Biochemist: Which surface of the target does this nanobody cover? The target is a MoaD/ThiS family protein from Thermodesulfobacteriota, possibly just one domain of it.

Target sequence: MNVQIMCREHQFPPGTKFRAVVELIRQRLAEEPMIKAIKAKTGQDHIVFVLNGRIIREPAYDQTELQEGDDIRWVHPYFGG

Starting nanobody: QVQLQESGGGLVQPGGSLRLSCIASGRTDSIYIMGWFRQVPGKERTFVSGIIWIGGTTYYVNSVKGRFTISRDRAKNTVYLQMNSLKPEDTAVYYCAALLRDAPYSYWGQGTQVTVSS

Structural biologist: It covers a helical stretch around the target's Glu32, Pro33, Met34 and Ile38, plus the strand and loop from Trp74 to Tyr78. Numbering is sequential along each chain, with no antibody scheme. Every structure and binding outcome here is a computed prediction, not a measurement.

Biochemist: What does R101K/A103S do in the binder's CDR3?

Structural biologist: It ranks worse than the start, with no reliable pose. Arg101 had a backbone hydrogen bond to target His76, which lysine could also make, and Ala103 only grazed the target. The contacts don't explain the loss.

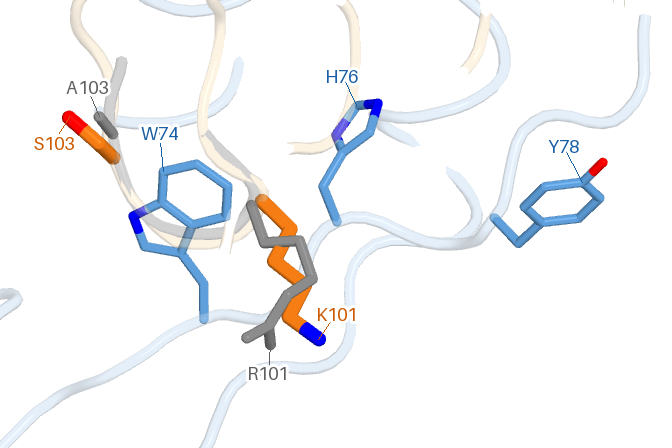
R101K/A103S near target Trp74, His76 and Tyr78, with old side chains gray, new ones orange and target residues blue. The close-ups each come from a single predicted structure, whose polar contacts are dashed; the text follows the consensus of the predictions, so the two can differ.

Biochemist: And L99Y/R101S, in the same loop?

Structural biologist: Predicted affinity is far lower, and the binder's placement becomes uncertain. Leu99 sat against target Glu32 and Ile35, where a tyrosine ring may be too large, though Arg101 changes too.

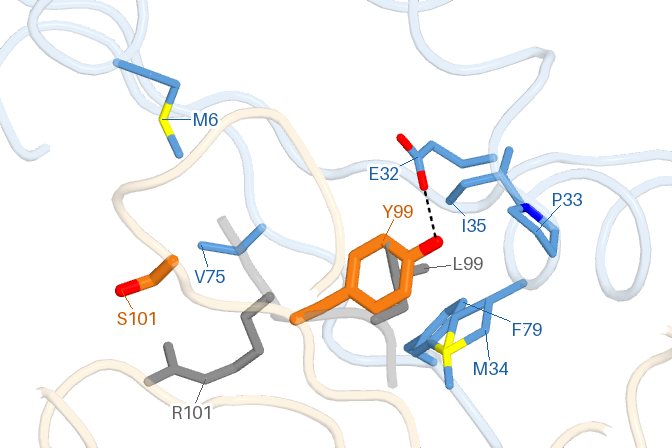
L99Y/R101S with target Glu32, Met34 and Ile35.

Biochemist: How about Y59F/D102Y/P104F/S106Y?

Structural biologist: Computed binding drops sharply, leaving no dependable pose. Tyr59 in CDR2 lay against target Lys41 and Thr42, Asp102 made little contact, Pro104 rested on target Trp74, and Ser106 hydrogen-bonded to target Glu32. The new rings could crowd CDR3, but no single culprit emerges.

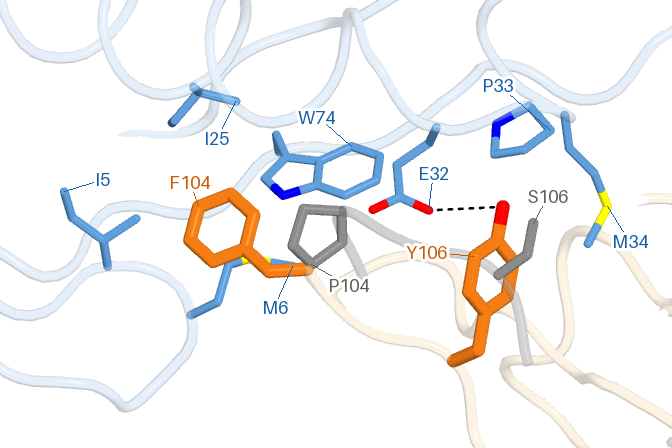
P104F/S106Y with target Glu32, Pro33 and Trp74.

Biochemist: What happens with A97H/A103R?

Structural biologist: It ranks better and becomes the current lead. Both CDR3 alanines made only glancing contact. Now His97 presses against target Met34, and Arg103 lies along target Arg28 despite their like charges. The pose shifts: the binder's Tyr32 and Ile52 reach target Trp74 and His76 respectively, while Arg101 and Ser106 lose their backbone bonds and Pro104 leaves the tryptophan. Fuller packing may outweigh those losses.

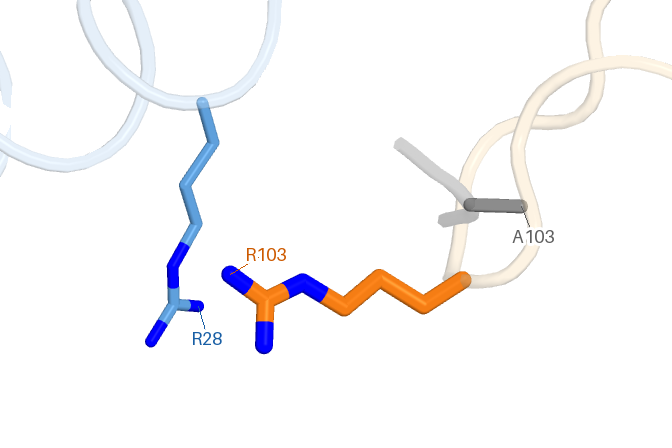
A103R beside target Arg28, with the old binder laid onto the new pose.

Biochemist: From that lead, what does Y32F/H97M give?

Structural biologist: A far worse ranking and no settled pose. Tyr32 in CDR1 covered target Trp74 through His76 and hydrogen-bonded to the histidine's backbone. Phenylalanine lacks the hydroxyl, which may matter, but His97 against target Met34 is replaced as well.

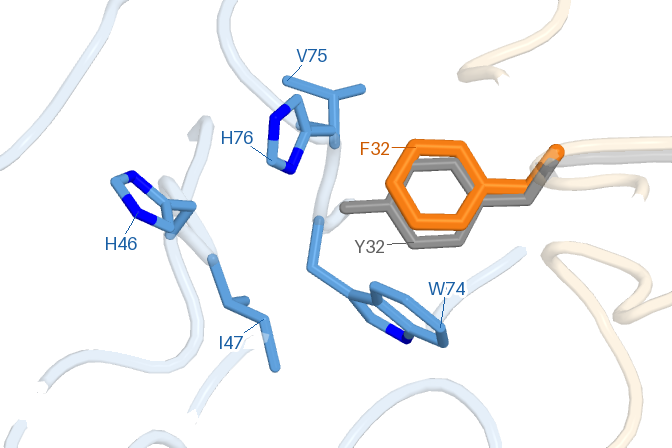
Y32F laid onto the lead's pose, with target Trp74, Val75 and His76.

Biochemist: And I52G/R101S/Y105K?

Structural biologist: Computed binding is about level, so the lead stays. Gly52 gives up isoleucine's contact with target His76, and Lys105 loses most of tyrosine's packing against target Leu29, Glu32 and Trp74. Ser101 keeps contact with target Met6 and adds a backbone bond to target Arg28. In the shifted pose, gains and losses seem to cancel.

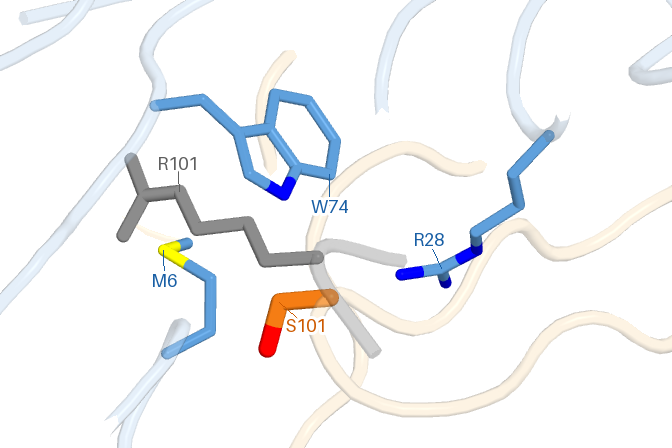
R101S with target Met6, Arg28 and Trp74.

Biochemist: What about I52L/Y59F in CDR2?

Structural biologist: The modelled interface deteriorates badly, with no trustworthy pose. In this lead, Ile52 touches target His76 and Tyr59 hydrogen-bonds to it. Removing the hydroxyl while reshaping its neighbor may disturb that shared contact.

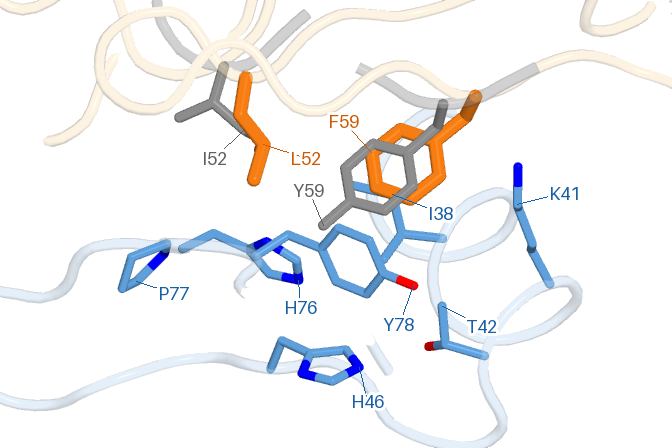
I52L/Y59F with target Ile38, Thr42 and His76.

Biochemist: How does I33L/R103S fare?

Structural biologist: Far worse in rank, and the pose is unresolved. Ile33 in CDR1 leaned on target Met34, and Arg103 on target Arg28. Leucine branches differently and serine is much shorter, so either contact could suffer.

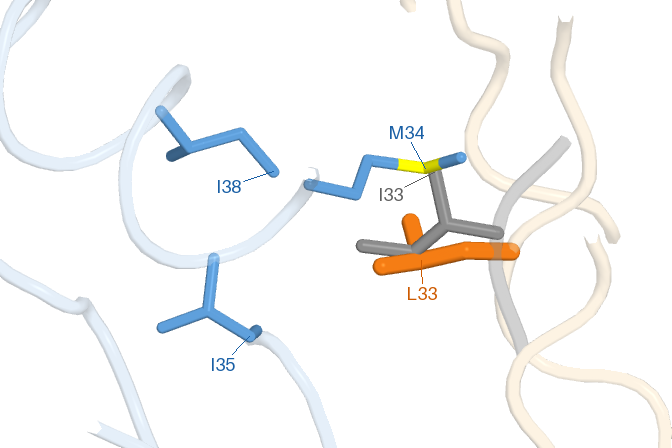
I33L with target Met34, Ile35 and Ile38.

Biochemist: And Y59E/R101N?

Structural biologist: Predicted affinity falls a long way, with no clear placement. Tyr59 lay against target Ile38 and Thr42, and Arg101 against target Met6. Glutamate's charge may be unwelcome beside that isoleucine, though the asparagine could contribute.

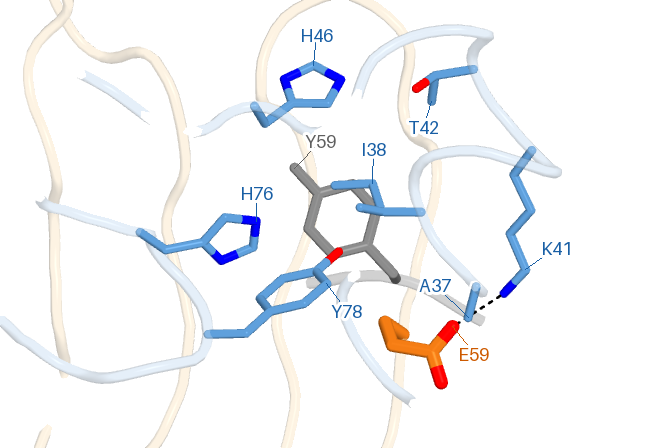
Y59E with target Ile38, Thr42 and His76.

Biochemist: What does Y32G/S106R do?

Structural biologist: It ranks far worse and has no convincing pose. Glycine removes the whole side chain that covered target Trp74 through His76. Arginine might seem a good partner for target Glu32, but it may be too long to replace Ser106's hydrogen bond.

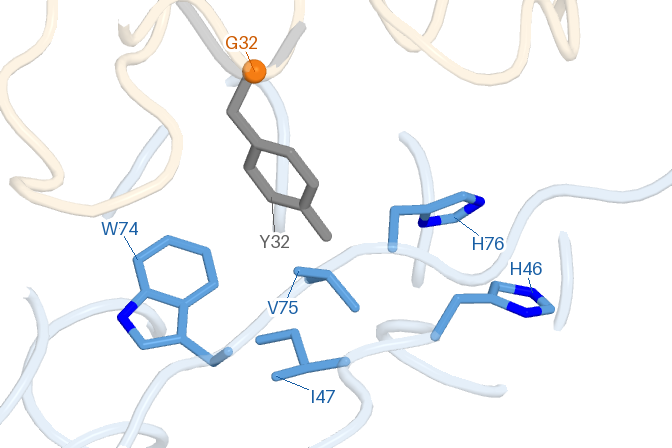
Y32G laid onto the lead's pose, with target Trp74, Val75 and His76.

Biochemist: How about G35W/I52Y/L99K/S106I?

Structural biologist: Computed binding goes down steeply, and no firm pose emerges. Large rings replace Gly35, close to target Met34, and Ile52, against target His76. Lys99 brings a charge to where leucine met target Ile35, and Ile106 has no hydroxyl for target Glu32. Any of these could hurt.

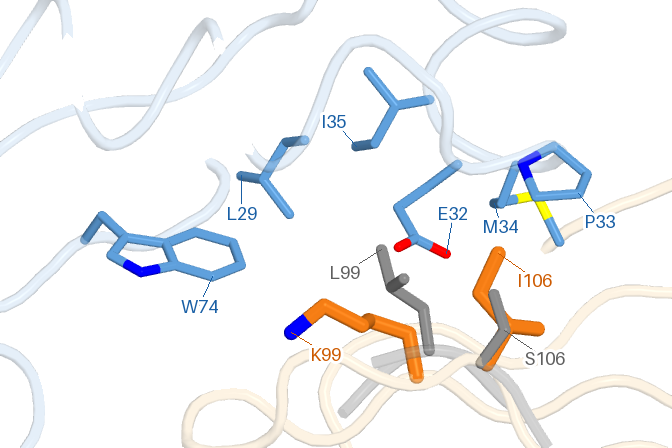
L99K/S106I laid onto the lead's pose, with target Glu32, Met34 and Ile35.

Biochemist: And G35R/G55L/S106T?

Structural biologist: The modelled interface deteriorates greatly, and the pose is in doubt. Gly35 and Gly55 only brushed target Met34 and Tyr78 respectively, and there may be no room for long side chains. Threonine keeps a hydroxyl for target Glu32 but adds a methyl group.

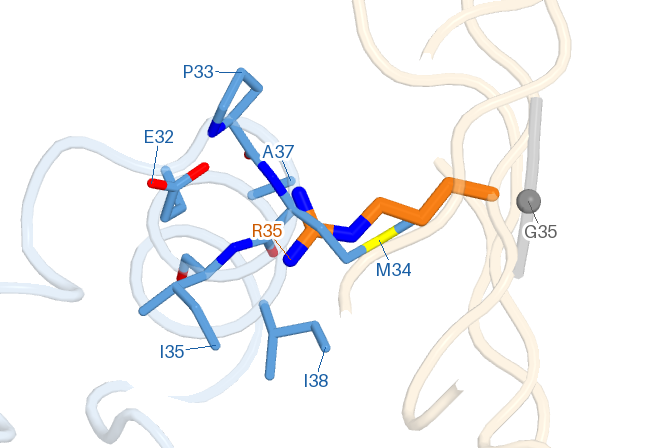
G35R laid onto the lead's pose, with target Pro33, Met34 and Ile38.

Biochemist: What comes of I52T/S106H?

Structural biologist: Much lower predicted affinity, without a reliable pose. Threonine offers target His76 less nonpolar surface than Ile52, yet a design with glycine there held level. That points tentatively to losing Ser106, the partner of target Glu32.

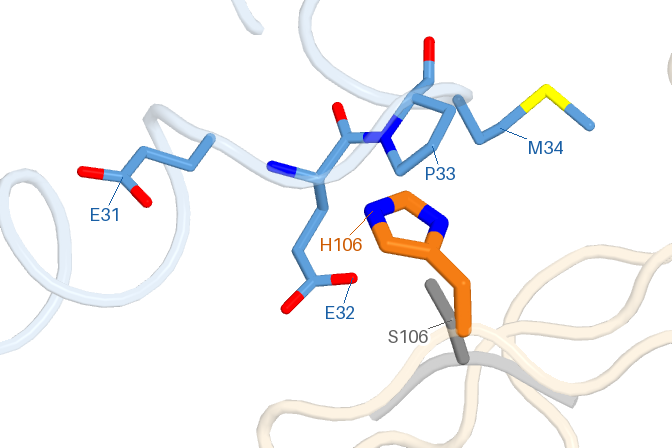
S106H laid onto the lead's pose, with target Glu32 and Pro33.

Biochemist: And I33L/Y59P?

Structural biologist: This design ranks far worse and cannot be placed with confidence. Proline removes the ring that met target Ile38, Thr42 and His76, and may distort the binder's strand. Leu33 again replaces the isoleucine against target Met34, so the cause stays ambiguous.

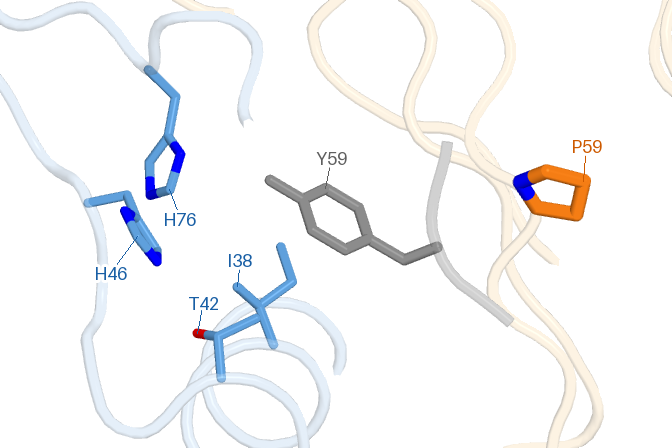
Y59P with target Ile38, Thr42 and His76.

Biochemist: What happens with Y32D/I52L/P104M/Y105E?

Structural biologist: The modelled interface improves, making this the current lead. Asp32 still touches target Trp74 and His76, now hydrogen-bonding to the histidine's side chain, and Leu52 keeps isoleucine's contact there. Where Pro104 had no steady partner, methionine lies against target Arg28, Leu29 and Trp74, with a backbone bond to that arginine. Glu105 makes little contact, so Met104 seems to take over tyrosine's packing. The binder's Arg101 gains a backbone bond to target Trp74, and Arg103 leaves target Arg28. No mutation can take sole credit.

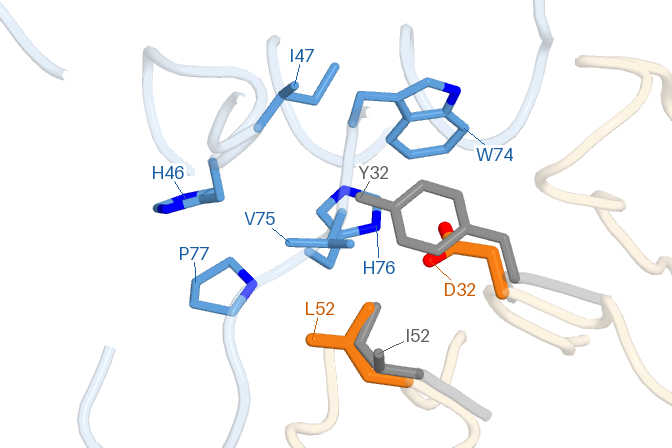
Y32D/I52L with target Trp74, Val75 and His76.

Biochemist: From there, what does Y59F/H97A do?

Structural biologist: Predicted affinity is essentially unchanged, and the lead stands. Phe59 keeps target Ile38 and trades Thr42 for Phe79, while Ala97 retains only slight contact with target Met34. Tyr59 makes no hydrogen bond in this lead, which may be why its hydroxyl can go.

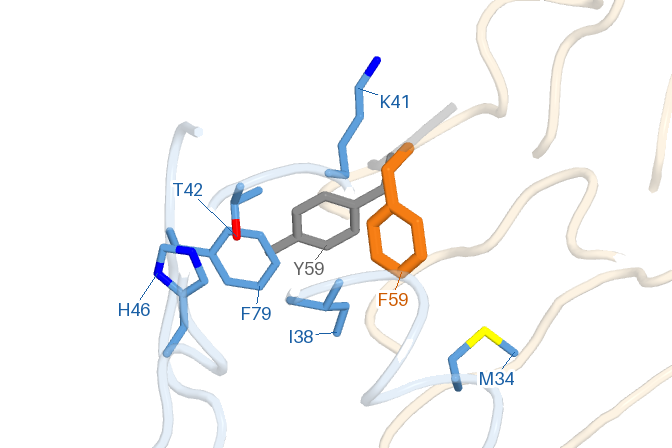
Y59F with target Ile38, Thr42 and Phe79.

Biochemist: And L52N/Y59L/L99M?

Structural biologist: It ranks about the same, so it isn't carried forward. Where leucine touched target His76, Asn52 hydrogen-bonds to the backbone of target His76 and Phe79. Leu59 still meets target Ile38, and Met99 preserves the contacts with target Glu32 and Ile35. The binder's Ile54 loses target Tyr78, one of several losses that may offset the new bonds.

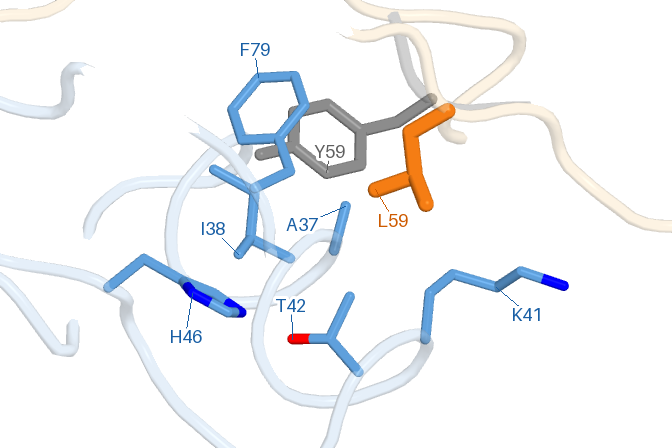
Y59L with target Ile38, Lys41 and Phe79.

Biochemist: What about R101S/M104P/E105Y?

Structural biologist: Computed binding goes up, and this becomes the current lead. Ser101 gives up arginine's packing on target Met6 and Trp74 but pairs backbone to backbone with the tryptophan. In the shifted pose, the restored Pro104 keeps methionine's packing against target Arg28, Leu29 and Trp74, while Tyr105, like the glutamate, contributes little contact. The binder's Asp32 adds a bond to the backbone of target His76. CDR3 may now sit better along the target's strand.

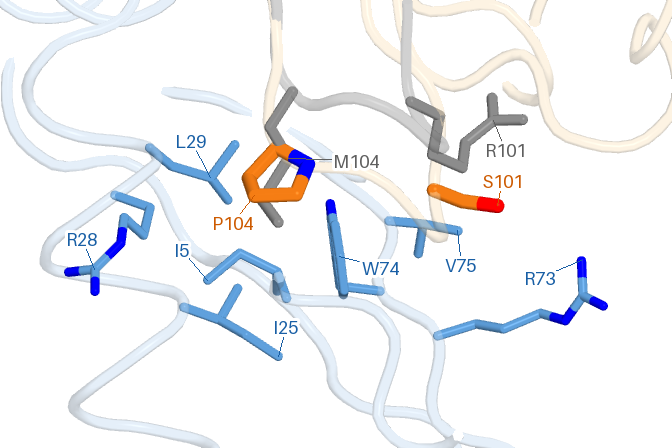
R101S/M104P with target Arg28, Leu29 and Trp74.

Biochemist: Which design is best overall?

Structural biologist: That one. It ranks far better than the start, has a confidently predicted interface, and carries Y32D/I52L/A97H/R101S/A103R.

Final nanobody: QVQLQESGGGLVQPGGSLRLSCIASGRTDSIDIMGWFRQVPGKERTFVSGILWIGGTTYYVNSVKGRFTISRDRAKNTVYLQMNSLKPEDTAVYYCHALLSDRPYSYWGQGTQVTVSS

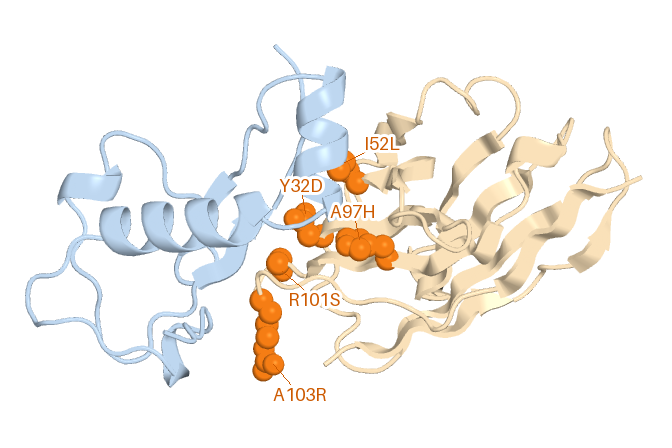
The whole final complex, with the target pale blue, the binder pale orange and side chains that differ from the start as orange spheres.

Biochemist: So what does this target want from a binder?

Structural biologist: The predictions favor nonpolar cover for its helical patch around Pro33, Met34, Ile35 and Ile38, supplied by the binder's Ile33, Phe37, Phe47, Leu99 and Trp108. They also favor hydrogen bonds along its strand and loop: binder Leu100 and Ser101 to target Trp74 through the backbone, and binder Asp32 to target His76. The binder's Asp102 forms a salt bridge with target Arg73, and Pro104 rests against target Leu29 and Trp74.

On the binder, position 32 seems to need a side chain that can hydrogen-bond, 59 a hydrophobic one such as tyrosine, phenylalanine or leucine, and 99 leucine or methionine. Position 52 is more permissive. Ser106, bonded to target Glu32, looks worth keeping, since every design replacing it ranks far worse. The predictions also discourage bulk at 35, leucine at 33, glutamate or proline at 59, and tyrosine or lysine at 99. No mutation appears alone, so all these preferences remain inferences.